# Designing a minibinder against a Salinicoccus oxidase-domain protein

An arginine stands out at this binding site, offering a positive charge and hydrogen bonds among strands rich in tyrosine. Nearby helices add a patch of leucines. The target is a pyridoxamine 5'-phosphate oxidase N-terminal domain-containing protein from Salinicoccus, and the binder has 68 residues, forming two helices and a trailing loop.

Target sequence: MNREEFKSTLKEILDNNNIGTMATIRDNKPMSRYMYFYNDGLTLYTYTRKDTYKIDDLEENPYAHILLGYEERVDKGESYVEILGKASLPEEVTPDVDEMLAKLGNLYQKLKGEDDLQAIKIDIETVRIMNDEDAEPETVEL

Starting binder: DEELEKEIKKTVKKIEKLKEEAKKTKDPEEKKELKKQLKNAYMVLFILGMLYSKENGDDDFDFSPYFN

Predicted complex (target, then binder):
């Protein structure tokens, strides 16, 4: 698969899958949890509460490993991805997320009013696309 | 909060239904629409989970029972 085909395939997987795990490093040990992801092209975003250990982890070590798409697969043979990325902590949620969350009404207003929501921006460094039955997966640098 | 737990269960059932419909649907455009609805339902679930973990003093909500 050439580089342009790989990026197109990756973007399609990111566009169609939102559930994954995110591993962070805490005192030199991995800690993981399920997260909701969305993408802007090949950049990933996720969200959490500001007062969580995962935010402390990323402030100390910004690297995260993500397994994305496994739990959301609805068809046999759908691909998922393993992602190594570098996180940053922007001060505000994106307008698209704010609009989507606004549909939750009172629940979102409670969360927003407490100023407790933290966006996590993940710039992807390396990727493996999994479940290609005809080839061994490669680690690709972006 | 009993109302929050009720909304979580409702959202999980919606996700399960959408996954089953998407598996059975053969029309690519209909499947794409169902996957979009699934994306939105997962977002709702994660927001509800954040509220639940905050109310119970937990760092994270345990989504594992809901994703199997």
């Amino acid at each position: 698969m050439n580089r342009e085909e790989f990026k197109s395939t990756l973007k399609e997987i990111l566009d169609n899958n939102n559930i994954g795990t995110m591993a962070t490093i805490r005192d030199n040990k991995p800690m993981s949890r399920y997260m909701y992801f969305y993408n802007d092209g090949l950049t990933l975003y996720t969200y959490t509460r500001k007062d969580t250990y995962k935010i402390d982890d990323l402030e100390e070590n910004p690297y995260a490993h993500i397994l994305l798409g496994y739990e959301e697969r609805v068809d046999k043979g759908e691909s998922y991805v393993e992602i190594l990325g570098k996180a940053s902590l922007p001060e505000e949620v994106t307008p698209d997320v704010d609009e989507m969350l606004a549909k939750l009404g009172n629940l979102y207003q409670k969360l927003k009013g407490e100023d407790d929501l933290q966006a996590i921006k993940i710039d992807i460094e390396t990727v493996r696309i999994m479940n290609d039955e005809d080839a061994e997966p490669e680690t690709v640098e972006l | 909060d009993e109302e929050l737990e009720k909304e979580i269960k409702k959202t999980v059932k919606k996700i399960e239904k959408l996954k089953e419909e998407a598996k059975k649907t053969k029309d690519p455009e209909e499947k794409k629409e169902l996957k979009k609805q699934l994306k939105n339902a997962y977002m709702v679930l994660f927001i509800l989970g954040m509220l639940y973990s905050k109310e119970n003093g937990d760092d994270d909500f345990d989504f594992s029972p809901y994703f199997n």

All structures and binding outcomes here come from a computer model of the interface, not from experiment. Each mutant carries substitutions in the binder and is compared with the template, the best design so far.

## 1. F46->I, I47->V, E55->H and S64->A

What happens when three substitutions in the second helix join one in the loop?

Prediction: The mutant is a far poorer predicted binder, and the template stays.

In the template, F46 rests on target I19, Y34, M35 and Y36, while I47 meets target L101 and L104. Binder E55 pairs with target K110, and S64 grazes target Y34. The mutant cannot be placed reliably. Shrinking two hydrophobic side chains may be costly, but no single substitution can be blamed.

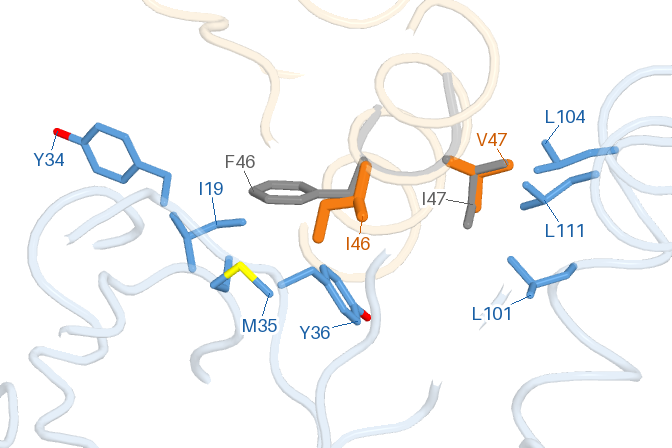
F46->I and I47->V laid onto the template's pose near target Y34, Y36, L101 and L104, with old side chains gray, new ones orange and target residues blue. Here and below, any dashes link polar atoms that lie close in one sampled model; the text counts only contacts that most of the models share.

## 2. K54->L

Can leucine replace the lysine near the end of the binder's second helix?

Prediction: Predicted affinity is lower, so lysine remains.

Both side chains lie against target R49, but only lysine forms salt bridges with target E114 and D116. Leucine merely touches E114, and binder S53 loses its hydrogen bond to target R49. A positive charge probably suits this acidic spot better.

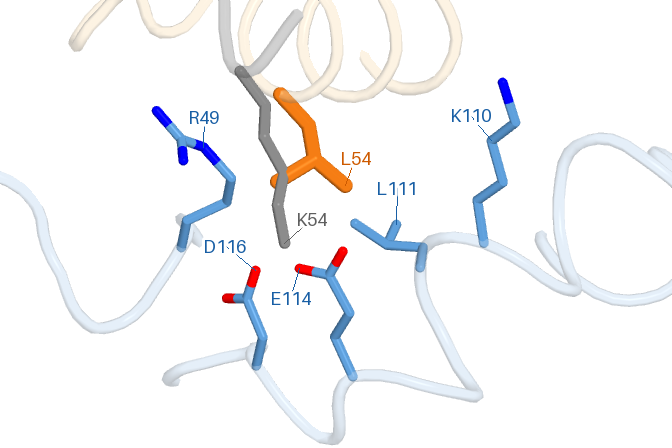
K54->L beside target R49, E114 and D116.

## 3. I47->L

Does moving a side-chain branch matter in the middle of the second helix?

Prediction: The calculation disfavors the change, and it is dropped.

Either isomer touches target L101 and L104. Elsewhere, binder F46 loses contact with target Y34, and the D59 backbone loses its hydrogen bond to target R49. The new shape may shift how this template sits.

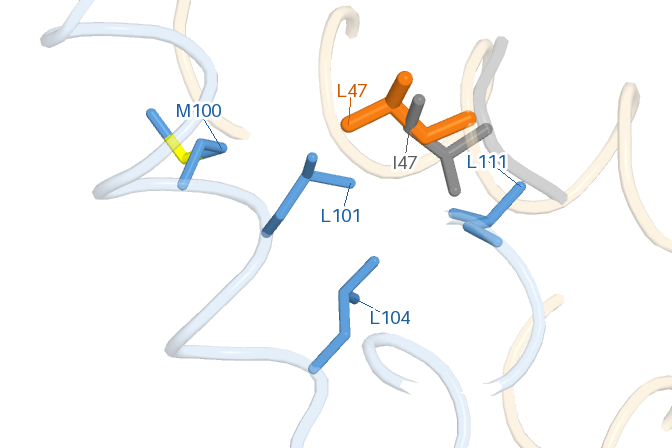
I47->L among target M100, L101, L104 and L111.

## 4. N40->F

What does an aromatic ring do in place of a small amide on the second helix?

Prediction: Predicted affinity is higher, and this mutant becomes the template.

Asparagine only brushes target M100, whereas phenylalanine lies against target L104. Binder I47 also gains contacts with target L107 and L111. The likely benefit is fuller coverage of the leucine patch, a surface that offers a polar amide little.

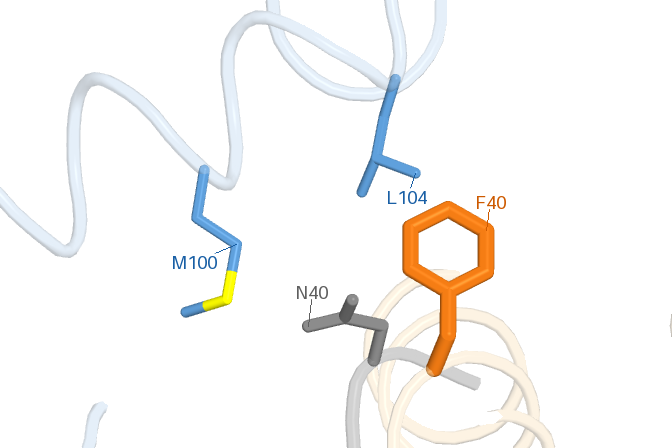
N40->F near target M100 and L104.

## 5. I47->L

How does leucine fare with F40 in place?

Prediction: It is predicted to destabilize the complex greatly, and isoleucine stays.

In this template, I47 reaches target Y47, L101, L104, L107 and L111. Leucine lets go of Y47 and L107. Binder V44 gains a contact with target L104, but the D59 backbone again loses its bond to target R49. With these neighbors, isoleucine seems to fit more snugly.

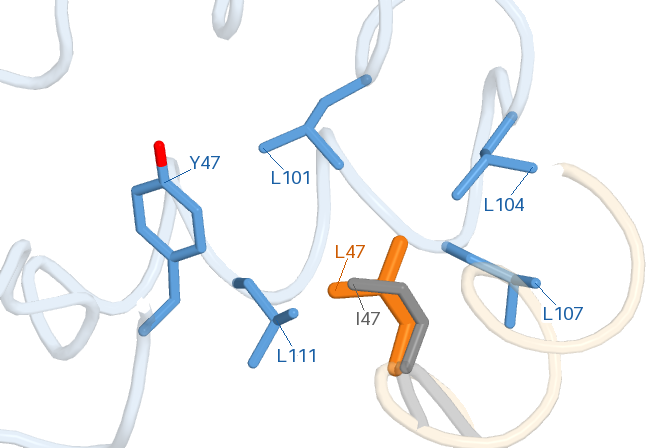
I47->L among target Y47, L101, L104, L107 and L111.

## 6. D1->S

Does removing a negative charge from the binder's first residue make a difference?

Prediction: The mutant is a poorer predicted binder and is set aside.

Neither residue has a lasting contact with the target. In the trailing loop, D59 trades its backbone bond to target R49 for a backbone bond and a salt bridge to target K54, and D60 meets target R33. These contacts do not readily explain the result.

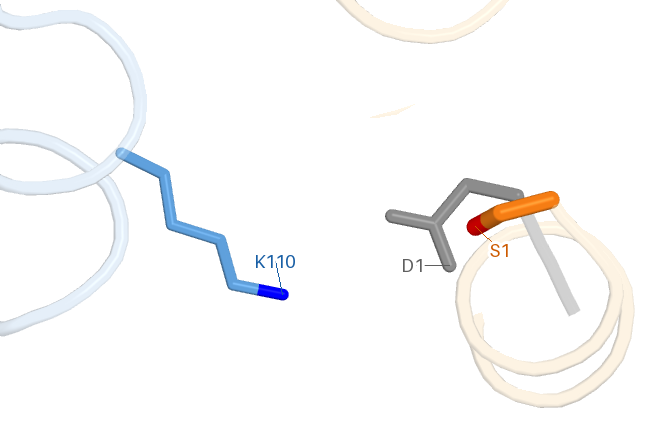
D1->S shown with target K110.

## 7. Y42->R

What if arginine replaces the tyrosine at position 42 of the second helix?

Prediction: Predicted affinity is lower, leaving the template unchanged.

Tyrosine rests on target I19 and Y36. Arginine keeps both contacts, adding a salt bridge to target E72 and a hydrogen bond to the backbone of target E71, while binder I47 loses target L107. The new polar links may not repay the loss of a flat ring against a largely hydrophobic surface.

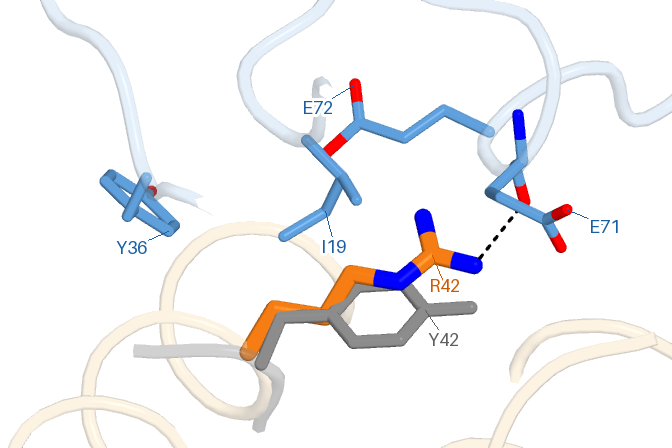
Y42->R beside target I19, Y36, E71 and E72.

## 8. M43->P, I47->L, D59->N and D60->E

How do two substitutions in the second helix combine with two in the loop?

Prediction: The set is disfavored by the calculation, and none is kept.

In the loop, N59 adds a hydrogen bond to the backbone of target D51, and E60 adds a salt bridge to target R33. The helix gives up packing: position 43 loses target M100, position 47 loses target Y47 and L101, and F40 loses target L104. Proline may distort the helix here, though its effect is not isolated.

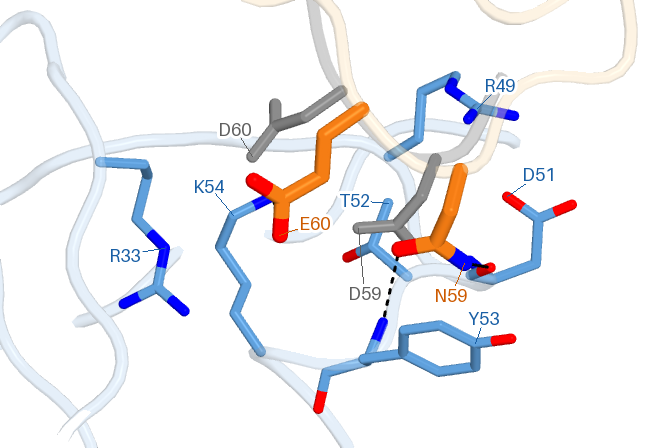
D59->N and D60->E near target R33, R49, D51, Y53 and K54.

## 9. K19->R, A41->P, M43->Q and I47->L

What follows from an arginine in the first helix and three substitutions in the second?

Prediction: Together they are predicted to stabilize the complex, and all four join F40 in the template.

Where K19 scarcely reaches target E71, R19 hydrogen-bonds to the backbone of target E71, E72 and R73, as arginine's broad tip is well equipped to do. Q43 preserves methionine's packing against target Y36 and M100 and adds a hydrogen bond to target Y47. Position 41 has no persistent target contact before or after, and position 47 loses target L107.

Among other shifts, binder K39 gains a hydrogen bond to target N18, F40 leaves target L104, and the M50 backbone bonds to target R49 as the D59 backbone lets go. The new hydrogen bonds plausibly help, but the credit belongs to the group. Leucine, disfavored twice on its own, may simply be tolerated here.

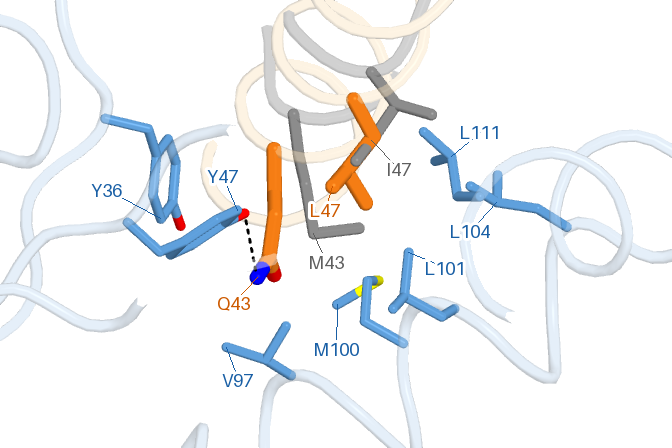
I47->L and M43->Q among target Y36, Y47, M100, L101 and L104.

## 10. Y42->R

Does arginine at position 42 behave differently alongside R19?

Prediction: It again gives a poorer predicted binder, so tyrosine stays.

R42 forms a salt bridge with target E72 but loses target Y36. Binder R19 also loses its bond to the backbone of target E72, and D60 its salt bridge to target R33. Once more, ring packing appears to be worth more than a charge pair.

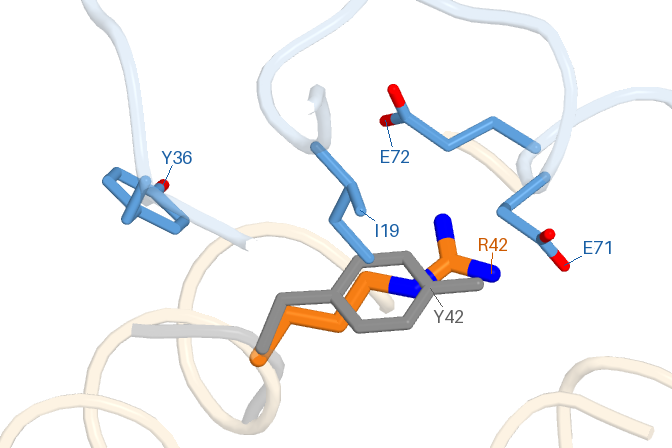
Y42->R with target I19, Y36, E71 and E72.

## 11. F40->E, Q43->G, S53->A and D58->E

What is the effect of introducing two glutamates while trimming two helix side chains?

Prediction: Predicted affinity is about the same, and the template is retained.

E40 gives up the ring's contact with target M100 but forms a salt bridge to target K103. G43 and A53 lose hydrogen bonds to target Y47 and R49, respectively, while E58 keeps the backbone bond to R49. Binder L48 and M50 gain packing against target L104 and L117, respectively. Gains and losses may cancel.

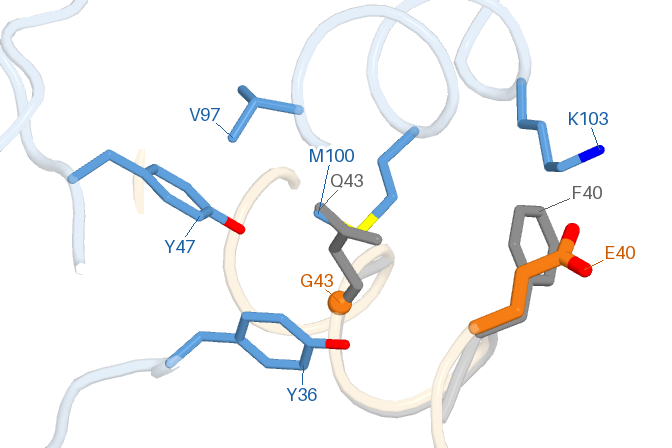
Q43->G and F40->E near target Y36, Y47, M100 and K103.

## 12. F63->Y

Does a hydroxyl on this loop ring change anything?

Prediction: The calculation has no clear preference, so F63 stays.

Both rings lean on target Y34. The hydroxyl finds no new partner on the target, which suggests that the ring supplies the useful contact.

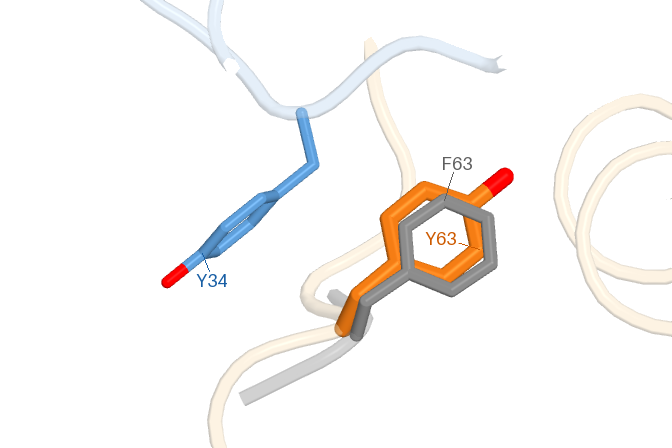
F63->Y beside target Y34.

## 13. M50->L

Can branched leucine stand in for flexible methionine in the second helix?

Prediction: The mutant is a comparable predicted binder and is not carried forward.

Leucine retains the packing against target Y47 and T48 and the backbone bond to target R49. Binder F46 exchanges target I19 and Y34 for Y47, while K31 settles against target V74 and D75. A nonpolar side chain of similar size seems sufficient.

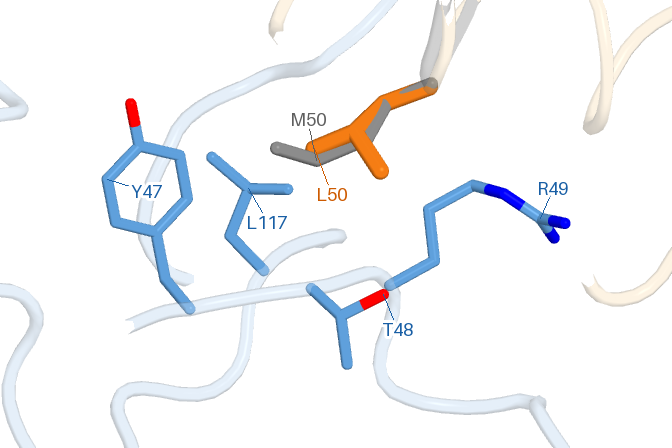
M50->L among target Y47, T48, R49 and L117.

## 14. E20->S, Y42->Q, Q43->G and D60->E

What happens when substitutions span both helices and the loop?

Prediction: They are predicted to destabilize the complex and are discarded.

Q42 keeps target Y36 but loses target I19 and E72. G43 bonds to target Y47 through its backbone, without glutamine's packing. E60 holds the salt bridge to target K54 but not to R33, and position 20 still makes no stable contact. Although the binder's N-terminus gains contacts, R19 loses its bonds to the target backbone. The losses around positions 19 and 42 are plausible causes.

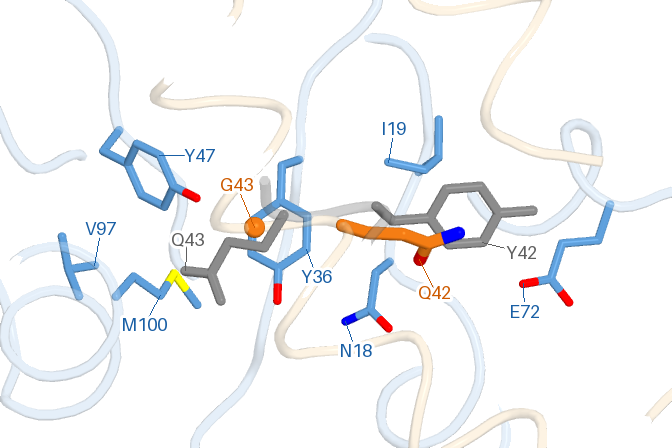
Q43->G and Y42->Q near target I19, Y36, Y47, E72 and M100.

## 15. D1->W, K23->W, S53->W and F67->I

How does the binder respond to three tryptophans and an isoleucine?

Prediction: Predicted affinity is far lower, and the template stands.

In the template, K23 touches target V74, S53 hydrogen-bonds to target R49, and F67 covers target I19, Y34 and E71. D1 has no regular partner. The model finds no trustworthy arrangement for the mutant, so crowding at position 53 and loss of the ring at 67 are only possible explanations.

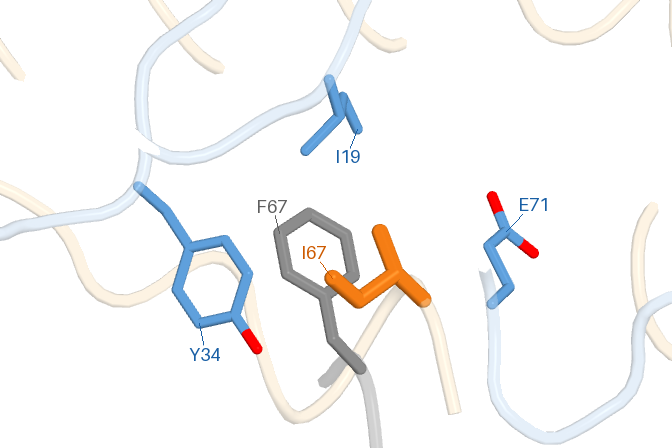
F67->I shown with target I19, Y34 and E71.

## 16. M50->Y

What does tyrosine do at position 50 of the second helix?

Prediction: It is strongly disfavored by the calculation, and methionine remains.

Y50 touches only target T48, losing both target Y47 and the backbone bond to target R49. Farther away, binder R19 and Y42 lose their contacts with target E72. Since leucine is tolerated, the rigid ring is probably too bulky for this spot.

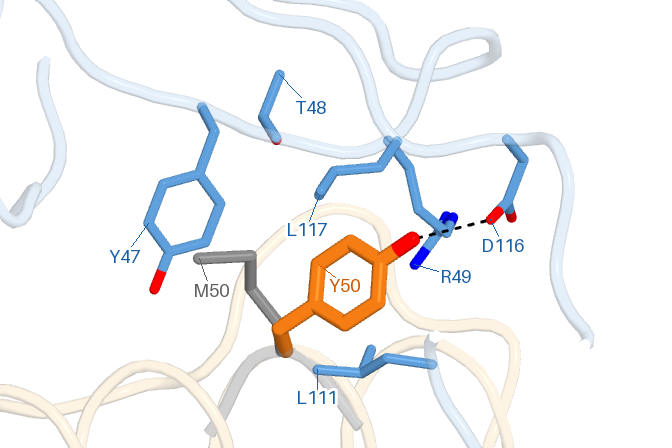
M50->Y among target Y47, T48, R49, D116 and L117.

## What the target wants from a binder

The best design is mutant 9, which carries K19->R, N40->F, A41->P, M43->Q and I47->L. It is a far better predicted binder than the start, and its interface is modelled with confidence.

Final binder: DEELEKEIKKTVKKIEKLREEAKKTKDPEEKKELKKQLKFPYQVLFLLGMLYSKENGDDDFDFSPYFN

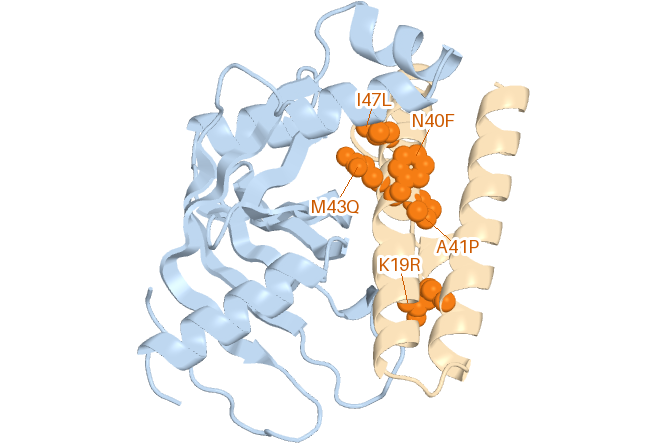
The final complex, with the target pale blue, the binder pale orange and side chains that differ from the start as orange spheres.

The predictions favor a largely hydrophobic helix face. Binder Y42 and F46 cover the surface around target I19 and Y36, while V44, L47, L48 and L51 meet the leucine patch. Phenylalanine at 40 is the only substitution favored on its own, although a mutant lacking it holds level. Position 50 accepts methionine or leucine. In the loop, rings at 63 and 67 lie on target Y34, with phenylalanine or tyrosine serving at 63.

Around this core, the favored design places polar groups: R19 against the backbone of target E71 to R73, Q43 beside target Y47, and an acidic loop at 58 to 60 near target R33, R49 and K54. The support for R19 and Q43 comes only from combined substitutions.

The predictions argue against arginine at 42, tyrosine at 50 and leucine at 54, and against swapping isoleucine for leucine at 47 by itself. Shrinking the rings at 46 or 67 also calls for caution, as each change appears in a strongly disfavored combination.